# A nanobody interface on an archaeal MoaD/ThiS family protein

The nanobody covered a surface of helices and loops on a MoaD/ThiS family protein from a Nitrososphaeria archaeon. On this surface, acidic side chains bordered a small hydrophobic patch of valine, leucine and methionine. All structures and binding outcomes were computed, and none was measured.

Target sequence: MQVLIGLLSRQDFLYGVAIIRGGLGGAYPLITVKTRYYAYLREVTGLREEEIALEEGSTVADLVEKLVKRYGEPLRRYILTEDMELRPNIAVAVNGVKVSEEPLRKTLREGDTVVILPPISGGT

Starting nanobody sequence: QVQLVESGGGLVRTGGSLRLSCAASGSLSDFSYFKWYRQAPGLQREWIATILDKDTILYASSVEGRFTGSRENEETVYLYLNNLEPEDTAVYYCEVGSLSAPEGYWGQGTQVTVSS

The two are predicted to dock like this:
């Protein structure tokens, strides 16, 4: 399933072709979210922001897992503990609103903007 | 839908070594890591290691340098226990999970007993 999506996203899937489920045997509908980067995360990614494709129904957790796969240990260690929990001083905002409870479980929708906020203090 | 079987525990002398195995079966496509935990009698379960992939293995400070994790494939991980001490006596558990499914699946554990 993921392999089919990967193959299709190279050449044919800027468009609706990747979403034609009946024709190609199993592609899931995708949503696009925007992740904005600040501070150290901007250094790690080299970007101010990035569009990320996710399966419909994905959560912030699914987004973070994709980012960890893409950017590796530098991103993982900044956001997550060694036992893979969100660090207590990391906050997540979706469309400008901080997610107070269980930020990793927040469901994302097409066009959402996600911000992962690093520690607030400037490193005293 | 997922079953985990830990094995490789046993009785070993101080300074000895063991290899623990964790074999997972079922639908694993939604999971992204394996973890090792241990629980000694009367204590809370202690996280020991996270195995993200063949190259990325993270350890608790209590076992770093003595224990080595490895991932053979998507379904099988190992934990090599070296220079064992009596304080390492515990039931060792394997968990498979992801950020999306943090409760994950657990095995029944394998007993490690380190004698003086």
């Amino acid at each position: 399933m993921q392999v089919l999506i990967g193959l299709l996203s190279r050449q044919d899937f800027l468009y609706g072709v990747a979403i034609i489920r009946g024709g190609l045997g199993g592609a899931y509908p995708l949503i696009t979210v925007k992740t904005r980067y600040y501070a150290y995360l901007r250094e790690v990614t080299g970007l101010r922001e990035e569009e990320i494709a996710l399966e419909e129904g994905s959560t912030v957790a699914d987004l973070v897992e994709k980012l960890v796969k893409r950017y590796g240990e530098p991103l993982r260690r900044y956001i997550l503990t060694e036992d893979m929990e969100l660090r207590p001083n990391i906050a997540v905002a979706v469309n400008g609103v901080k997610v107070s409870e269980e930020p990793l479980r927040k469901t994302l929708r097409e066009g959402d903007t996600v911000v992962i906020l690093p520690p607030i203090s400037g490193g005293t | 839908q997922v079953q985990l079987v830990e094995s490789g525990g046993g009785l070993v002398r101080t300074g000895g070594s063991l290899r623990l195995s964790c074999a997972a079966s079922g639908s694993l496509s939604d999971f992204s890591y394996f973890k090792w935990y241990r629980q000694a009698p009367g204590l809370q379960r202690e996280w020991i290691a996270t195995i993200l992939d063949k190259d990325t293995i993270l350890y608790a400070s209590s076992v770093e340098g003595r224990f080595t994790g490895s991932r053979e494939n998507e379904e099988t991980v190992y934990l090599y226990l070296n220079n064992l001490e009596p304080e390492d006596t515990a039931v060792y558990y394997c968990e498979v999970g992801s950020l999306s499914a943090p409760e994950g699946y657990w095995g029944q554990g394998t007993q490690v007993t380190v004698s003086s």

Residues are numbered sequentially along each chain, without an antibody numbering scheme. Target residues are labelled as such, and all others belong to the binder. Each variant was built on and compared with the parent, the best design at that point.

## CDR3 and the acidic helix

The first variant, S98G+L99T+S100D, altered CDR3. S98 had grazed target E65, S100 had hydrogen-bonded to target D62, and L99 had packed against target V64, E65, L80 and M84. The replacements reduced predicted affinity, and no reliable binding pose emerged. Threonine probably covered the hydrophobic patch less well than leucine, while aspartate may have been repelled by the acidic helix.

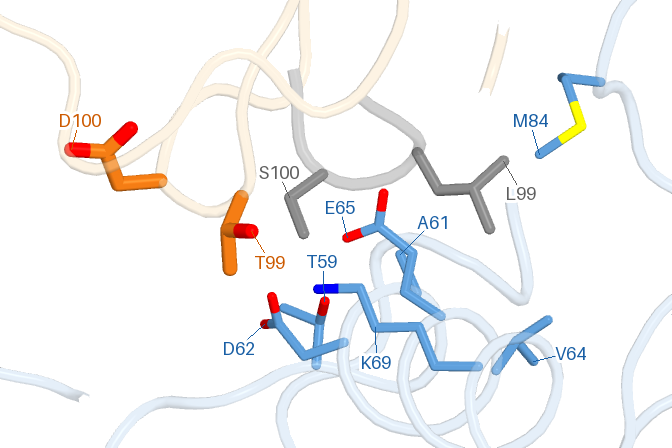
L99T and S100D overlaid on the parent's pose near target D62, V64, E65 and M84, with old side chains gray, new ones orange and target residues blue. Here and below, any dashes link polar atoms that lie close in one sampled model; only those that persist from model to model count as bonds in the text.

F31G+S100V replaced a CDR1 phenylalanine that had no stable contact, along with the serine bonded to target D62. With this pair built in, the nanobody was predicted to be a looser partner. Its position on the target was uncertain. Losing the serine hydroxyl with nothing to compensate may have been costly in this parent.

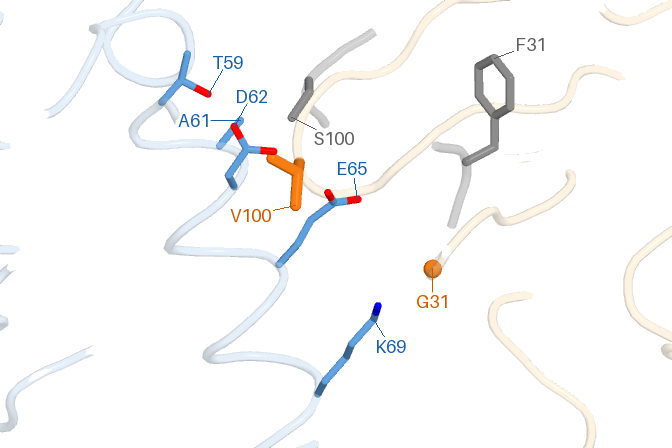
S100V and F31G overlaid on the parent's pose near target D62, E65 and K69.

T56W+L58F+S100A removed the same hydroxyl and enlarged two CDR2 residues: T56, which had brushed target E73, and L58, which had rested against target R76 and E82. This variant underperformed the parent in predicted binding. It could not be placed with confidence, so crowding by the new rings could not be distinguished from loss of the hydrogen bond.

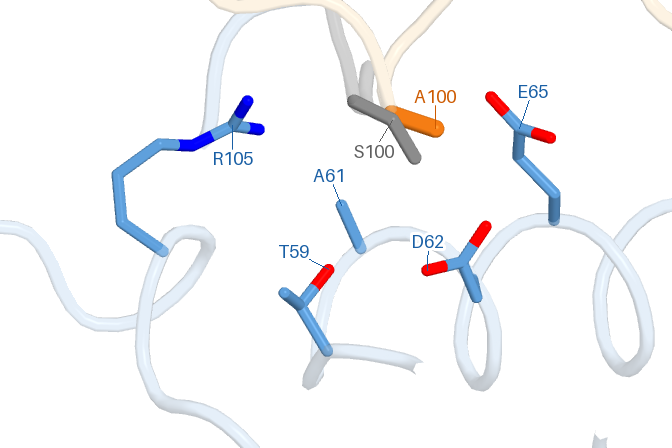
S100A beside target A61, D62, E65 and R105.

## The target loop around M84

In S32E+L52Y, the CDR1 serine had hydrogen-bonded to target E65, and the CDR2 leucine had lain against target M84. The computed effect was to weaken binding, and no dependable complex was obtained. Glutamate would have brought like charges together, and tyrosine may have been too large for the space beside the methionine.

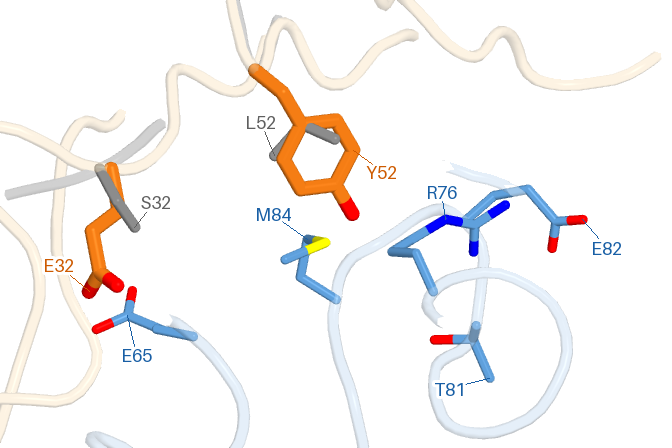
L52Y and S32E overlaid on the parent's pose near target E65, E82 and M84.

T50L+L58N+S100T changed both CDR2 residues that met target E82, where T50 had bonded to the backbone and L58 had packed alongside. It also changed the serine facing target D62. The combination lowered predicted affinity and left the pose unresolved. Leucine has no hydroxyl to offer a backbone partner, which made T50L a plausible, though unisolated, cause.

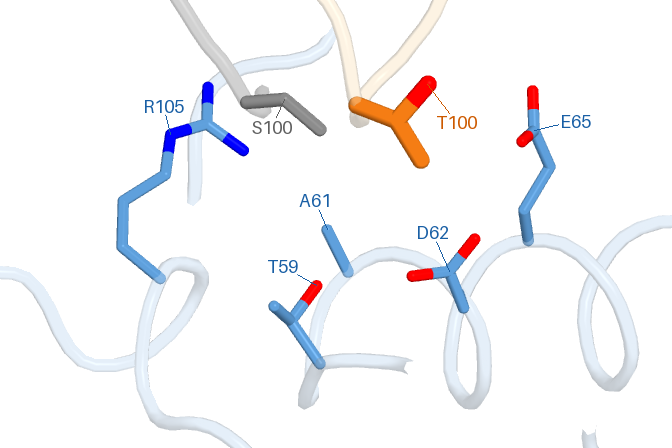
S100T beside target A61, D62 and E65.

S32R+S98Y put large side chains in place of two serines near target E65, the first hydrogen-bonded to it and the second in marginal contact. The resulting nanobody was predicted to be a far looser partner and had no credible pose. Although arginine complements glutamate in charge, the added bulk may have kept the surfaces apart.

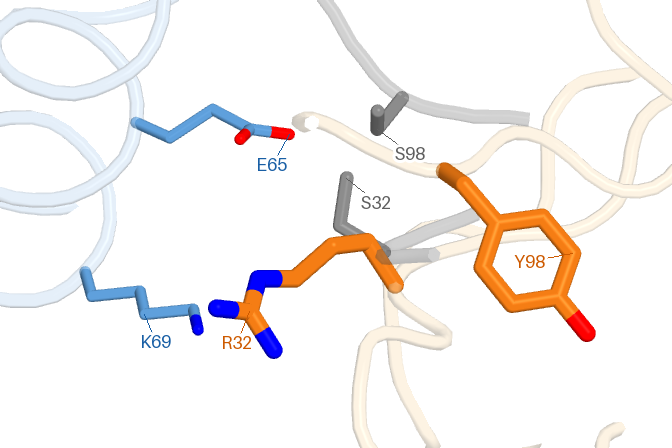
S32R and S98Y overlaid on the parent's pose near target E65 and K69.

L52V+S98H shortened the leucine on target M84 and enlarged the serine at the edge of target E65. The variant fell behind the parent in modelled binding. Its contacts could not be assigned, but valine may have failed to reach the methionine, and histidine may have fitted poorly in the serine's place.

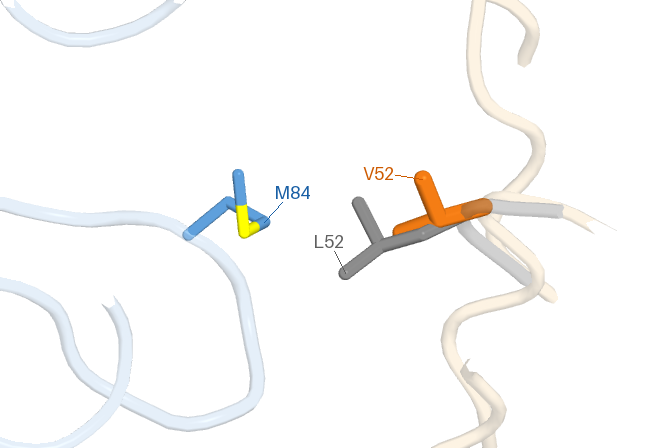
L52V overlaid on the parent's pose beside target M84.

Y33S+L58Q+S98G involved all three CDRs. Y33 had packed against target M84, L58 had met target R76 and E82, and S98 had skimmed target E65. The predicted effect was a large weakening of binding, with no trustworthy pose. Removing the aromatic ring probably uncovered part of the methionine, although the other replacements could have contributed.

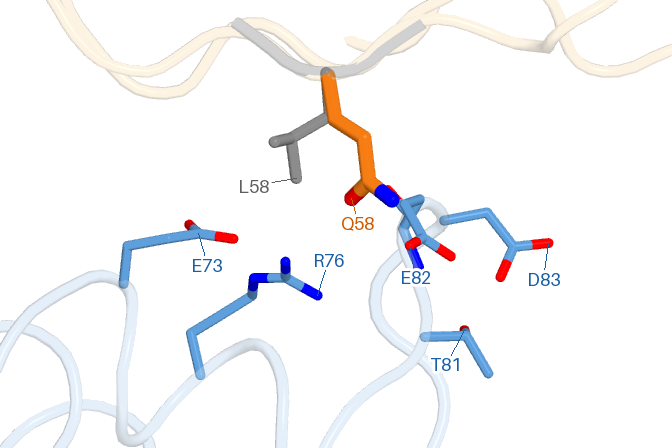
L58Q overlaid on the parent's pose near target E73, R76 and E82.

S32F+K35L+L99V replaced the serine bonded to target E65, the leucine on the hydrophobic patch, and K35, which had lain along target D83 and hydrogen-bonded to its backbone. These replacements reduced computed affinity, and the binding geometry was uncertain. Neither phenylalanine nor leucine could supply the former side-chain hydrogen bonds, and valine probably reached less far into the patch.

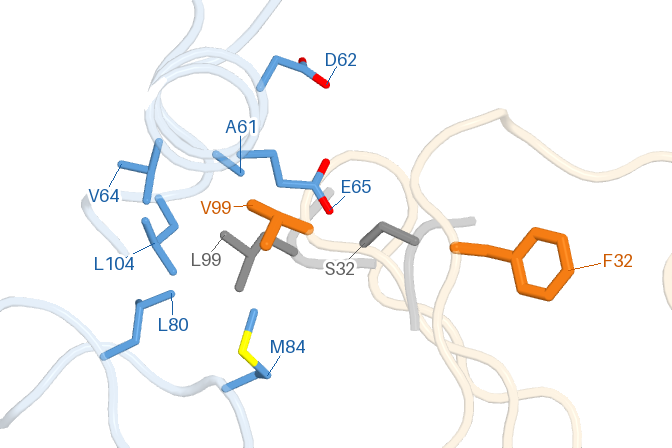
L99V and S32F overlaid on the parent's pose near target V64, E65, L80 and M84.

L52A+G97R trimmed the leucine that touched target M84 and added arginine at a CDR3 position with no persistent contact. So modified, the nanobody was expected to hold the target more loosely. No pose was well supported. As with valine, a shorter residue at position 52 probably lost packing, and the added positive charge did not rescue the variant.

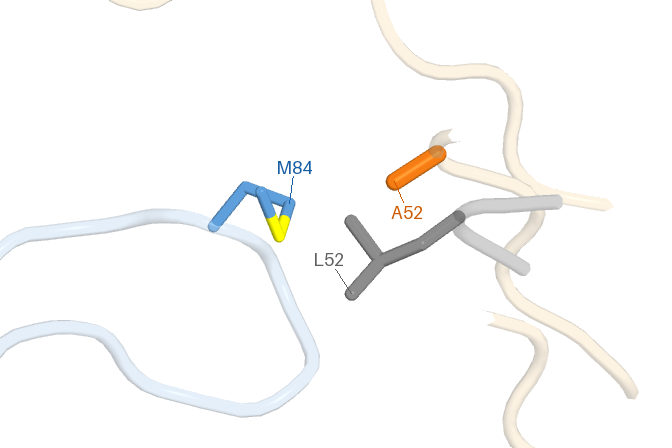
L52A beside target M84.

## The hydrophobic patch and its flanks

S32F+L99M exchanged the serine bonded to target E65 and the leucine seated among target V64, L80 and M84. This variant underperformed the parent in predicted binding and was not reliably positioned. Methionine kept the hydrophobic character of position 99, so the loss may have reflected its different shape, the bulky ring at position 32, or both.

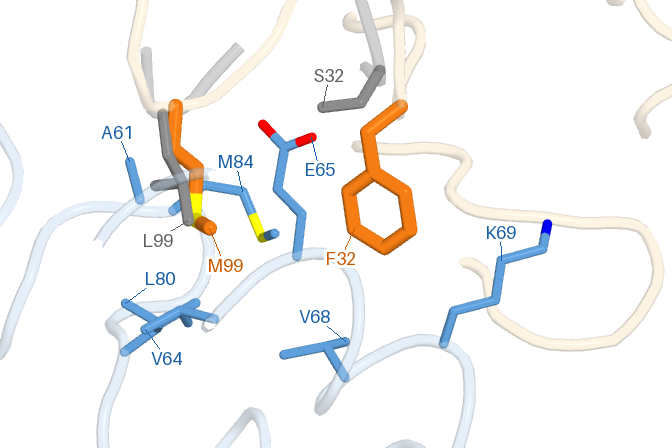
L99M and S32F near target V64, E65, L80 and M84.

L58N+P102R replaced the leucine against target R76 and E82, together with a CDR3 proline that had made no lasting contact. The effect was to strengthen predicted binding, and the variant became the parent. N58 retained the packing against target E82, R102 lightly touched target R105, and T56 settled against target E73. Because L58N had also appeared in an unfavorable combination, P102R was a plausible contributor, perhaps by freeing the CDR3 backbone. Neither replacement was tested alone.

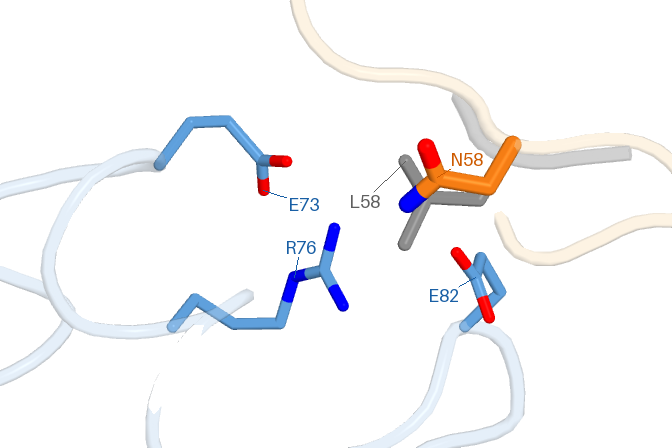
L58N beside target E73, R76 and E82.

S32N+L99I was made in this new parent, where S32 still bonded to target E65. L99 covered the patch, and its backbone hydrogen-bonded to target E65 and R105. The pair sharply reduced predicted affinity and gave no dependable pose. Both changes were chemically conservative, but isoleucine branches closer to the backbone than leucine and asparagine is larger than serine, which suggested a demanding fit at one or both sites.

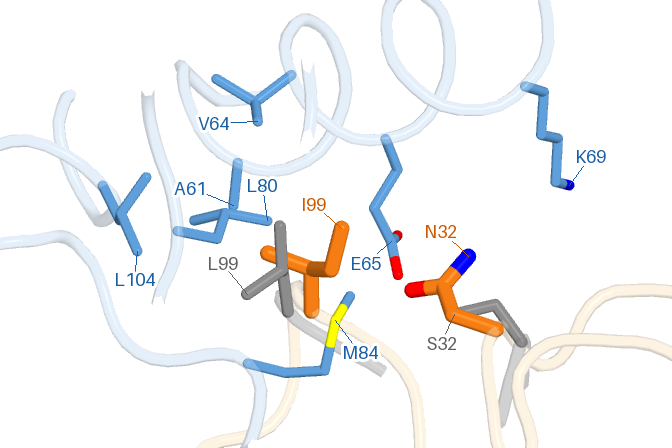
L99I and S32N overlaid on the parent's pose near target V64, E65, L80 and M84.

T50N+L52V+N58M remodelled CDR2, where T50 had bonded to the backbone of target E82, N58 had packed against that residue, and L52 had contacted target M84. With these replacements, the nanobody was predicted to be a much looser partner. Its placement was uncertain. Altering the reach of a hydrogen-bonding group while shortening a hydrophobic neighbor may have undone the fit to the target loop.

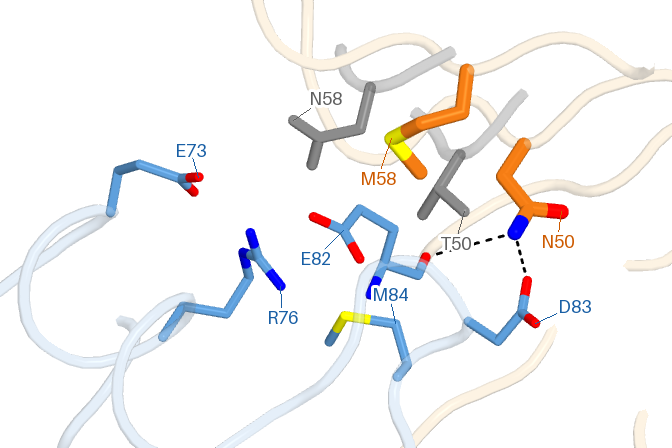
T50N and N58M near target R76, E82, D83 and M84.

F31G+N58H+S100V combined the second variant's replacements with a change to the asparagine on target E82. F31 had lacked a stable contact, while S100 had bonded to target D62 and, through its backbone, to target R105. The variant outperformed the parent in predicted binding and was carried forward.

H58 hydrogen-bonded to target E73 and R76 and packed against target R76 and E82. V100 lay against target D62 and kept the backbone bond. G31 grazed target E65 and K69, and the neighboring D30 gained a salt bridge with target K69, although S32 and the L99 backbone lost their hydrogen bonds to target E65. Histidine can both donate and accept hydrogen bonds, which probably suited adjacent acidic and basic partners. Since F31G+S100V had been unfavorable in the starting design, the gain appeared to depend on H58, the inherited R102, or both.

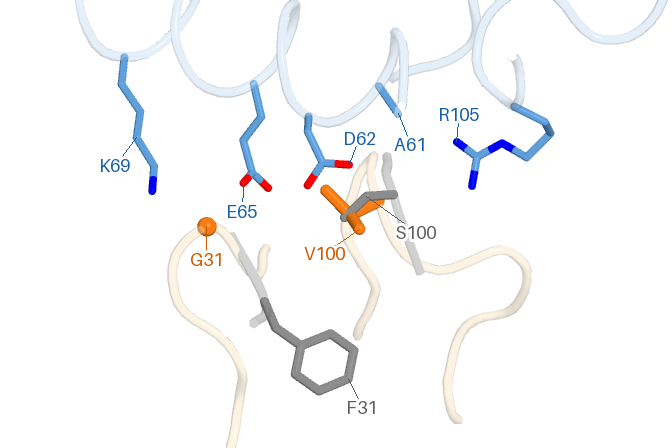
S100V and F31G near target D62, E65, K69 and R105.

## Target R105 and the center of the site

G97S+A101M enlarged two CDR3 residues. G97 had made no consistent contact, and A101 had only brushed target R105. The computed effect was stronger binding, and this variant became the parent. S97 still had no regular partner on the target, and M101 remained in marginal contact with target R105, so the contacts at these positions did not explain the gain.

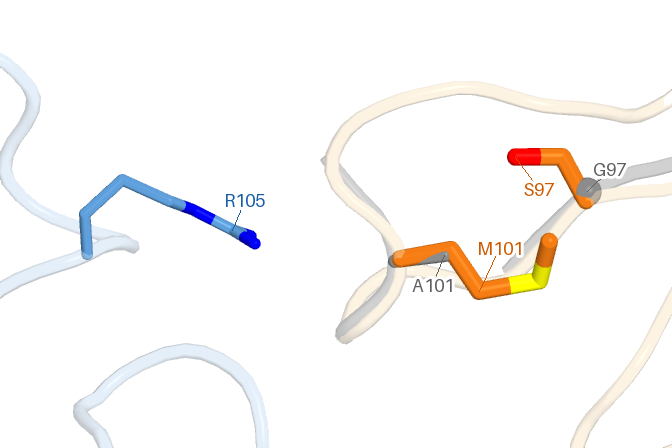
A101M and G97S near target R105.

T56G+R102F altered T56, which had packed against target E73, and R102, which in this parent formed a salt bridge with target E102 and lay against target R105. The replacements greatly reduced predicted affinity. F102 still packed against target R105 but could not form the salt bridge, G56 scarcely reached target E73, and the V100 backbone lost its bond to target R105. Packing at position 102 seemed a poor substitute for charge pairing, although the glycine may have shared responsibility.

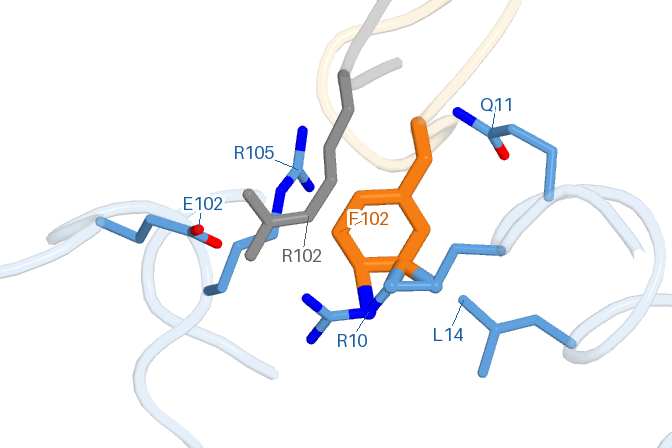
R102F near target R10, Q11, L14, E102 and R105.

Y33D+S98Y replaced the tyrosine against target M84 and the serine that skimmed target E65. Carrying both changes, the nanobody was modelled as a far looser partner, without a reliable pose. Aspartate would have put a negative charge beside a hydrophobic residue on an acidic loop. The result agreed with a need for the ring at position 33, but S98Y had also been part of another large loss.

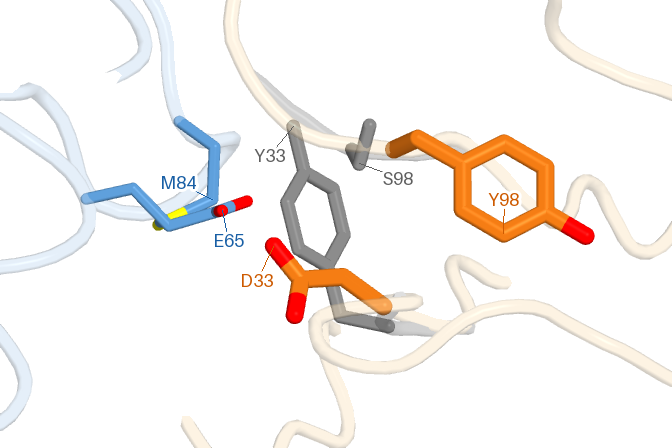
Y33D and S98Y overlaid on the parent's pose near target E65 and M84.

L52V+L99F changed both leucines that had contacted target M84, with L99 also covering target V64, E65 and L80. This variant fell far short of the parent in predicted binding, and its contacts could not be established. Valine was probably too short on one side of the methionine, and phenylalanine may have been too bulky on the other.

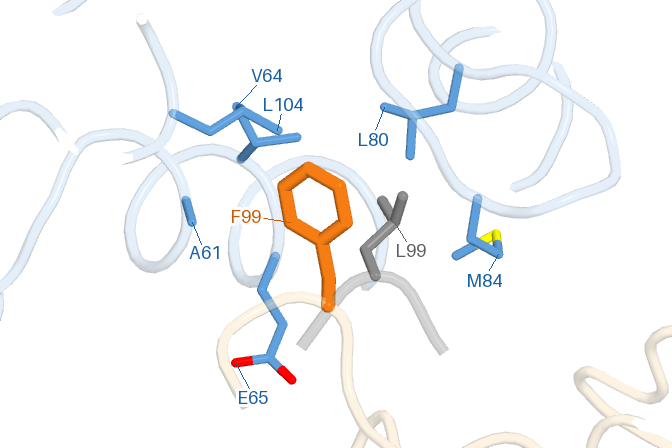
L99F among target A61, V64, E65, L80, M84 and L104.

## The complete interface

The best design was the variant that introduced G97S+A101M. It differed from the starting nanobody by F31G+L58H+G97S+S100V+A101M+P102R, was predicted to bind far better, and had a confidently modelled interface.

Final sequence: QVQLVESGGGLVRTGGSLRLSCAASGSLSDGSYFKWYRQAPGLQREWIATILDKDTIHYASSVEGRFTGSRENEETVYLYLNNLEPEDTAVYYCEVSSLVMREGYWGQGTQVTVSS

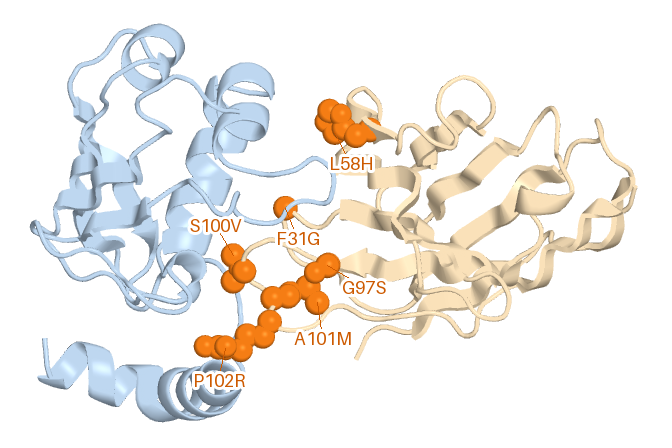
The whole final complex, with the target pale blue, the binder pale orange and the side chains that differ from the start as orange spheres.

The predictions favored keeping the center of the interface intact. L99 covered target V64, L80 and M84, while aromatic Y33 and aliphatic L52 packed around the same methionine. K35 and T50 supplied hydrogen bonds to the backbone of target D83 and E82, respectively, and framework W47 lay against both. Every variant that changed position 33, 35, 50, 52 or 99 fared worse, though always with other replacements present.

Around this center, the predictions favored specific pairings: threonine at 56 against target E73, histidine at 58 bonding to target E73 and R76, and arginine at 102 opposite target E102. Glycine at 31 and valine at 100, the latter against target A61 and D62, were favorable only in that company. S97 and M101 helped as a pair for no evident reason. The predictions argued against combinations that resized or reshaped the central leucines, removed the Y33 ring, gave up the hydrogen bonds to the target loop backbone, or placed larger side chains at positions 32 and 98 beside target E65.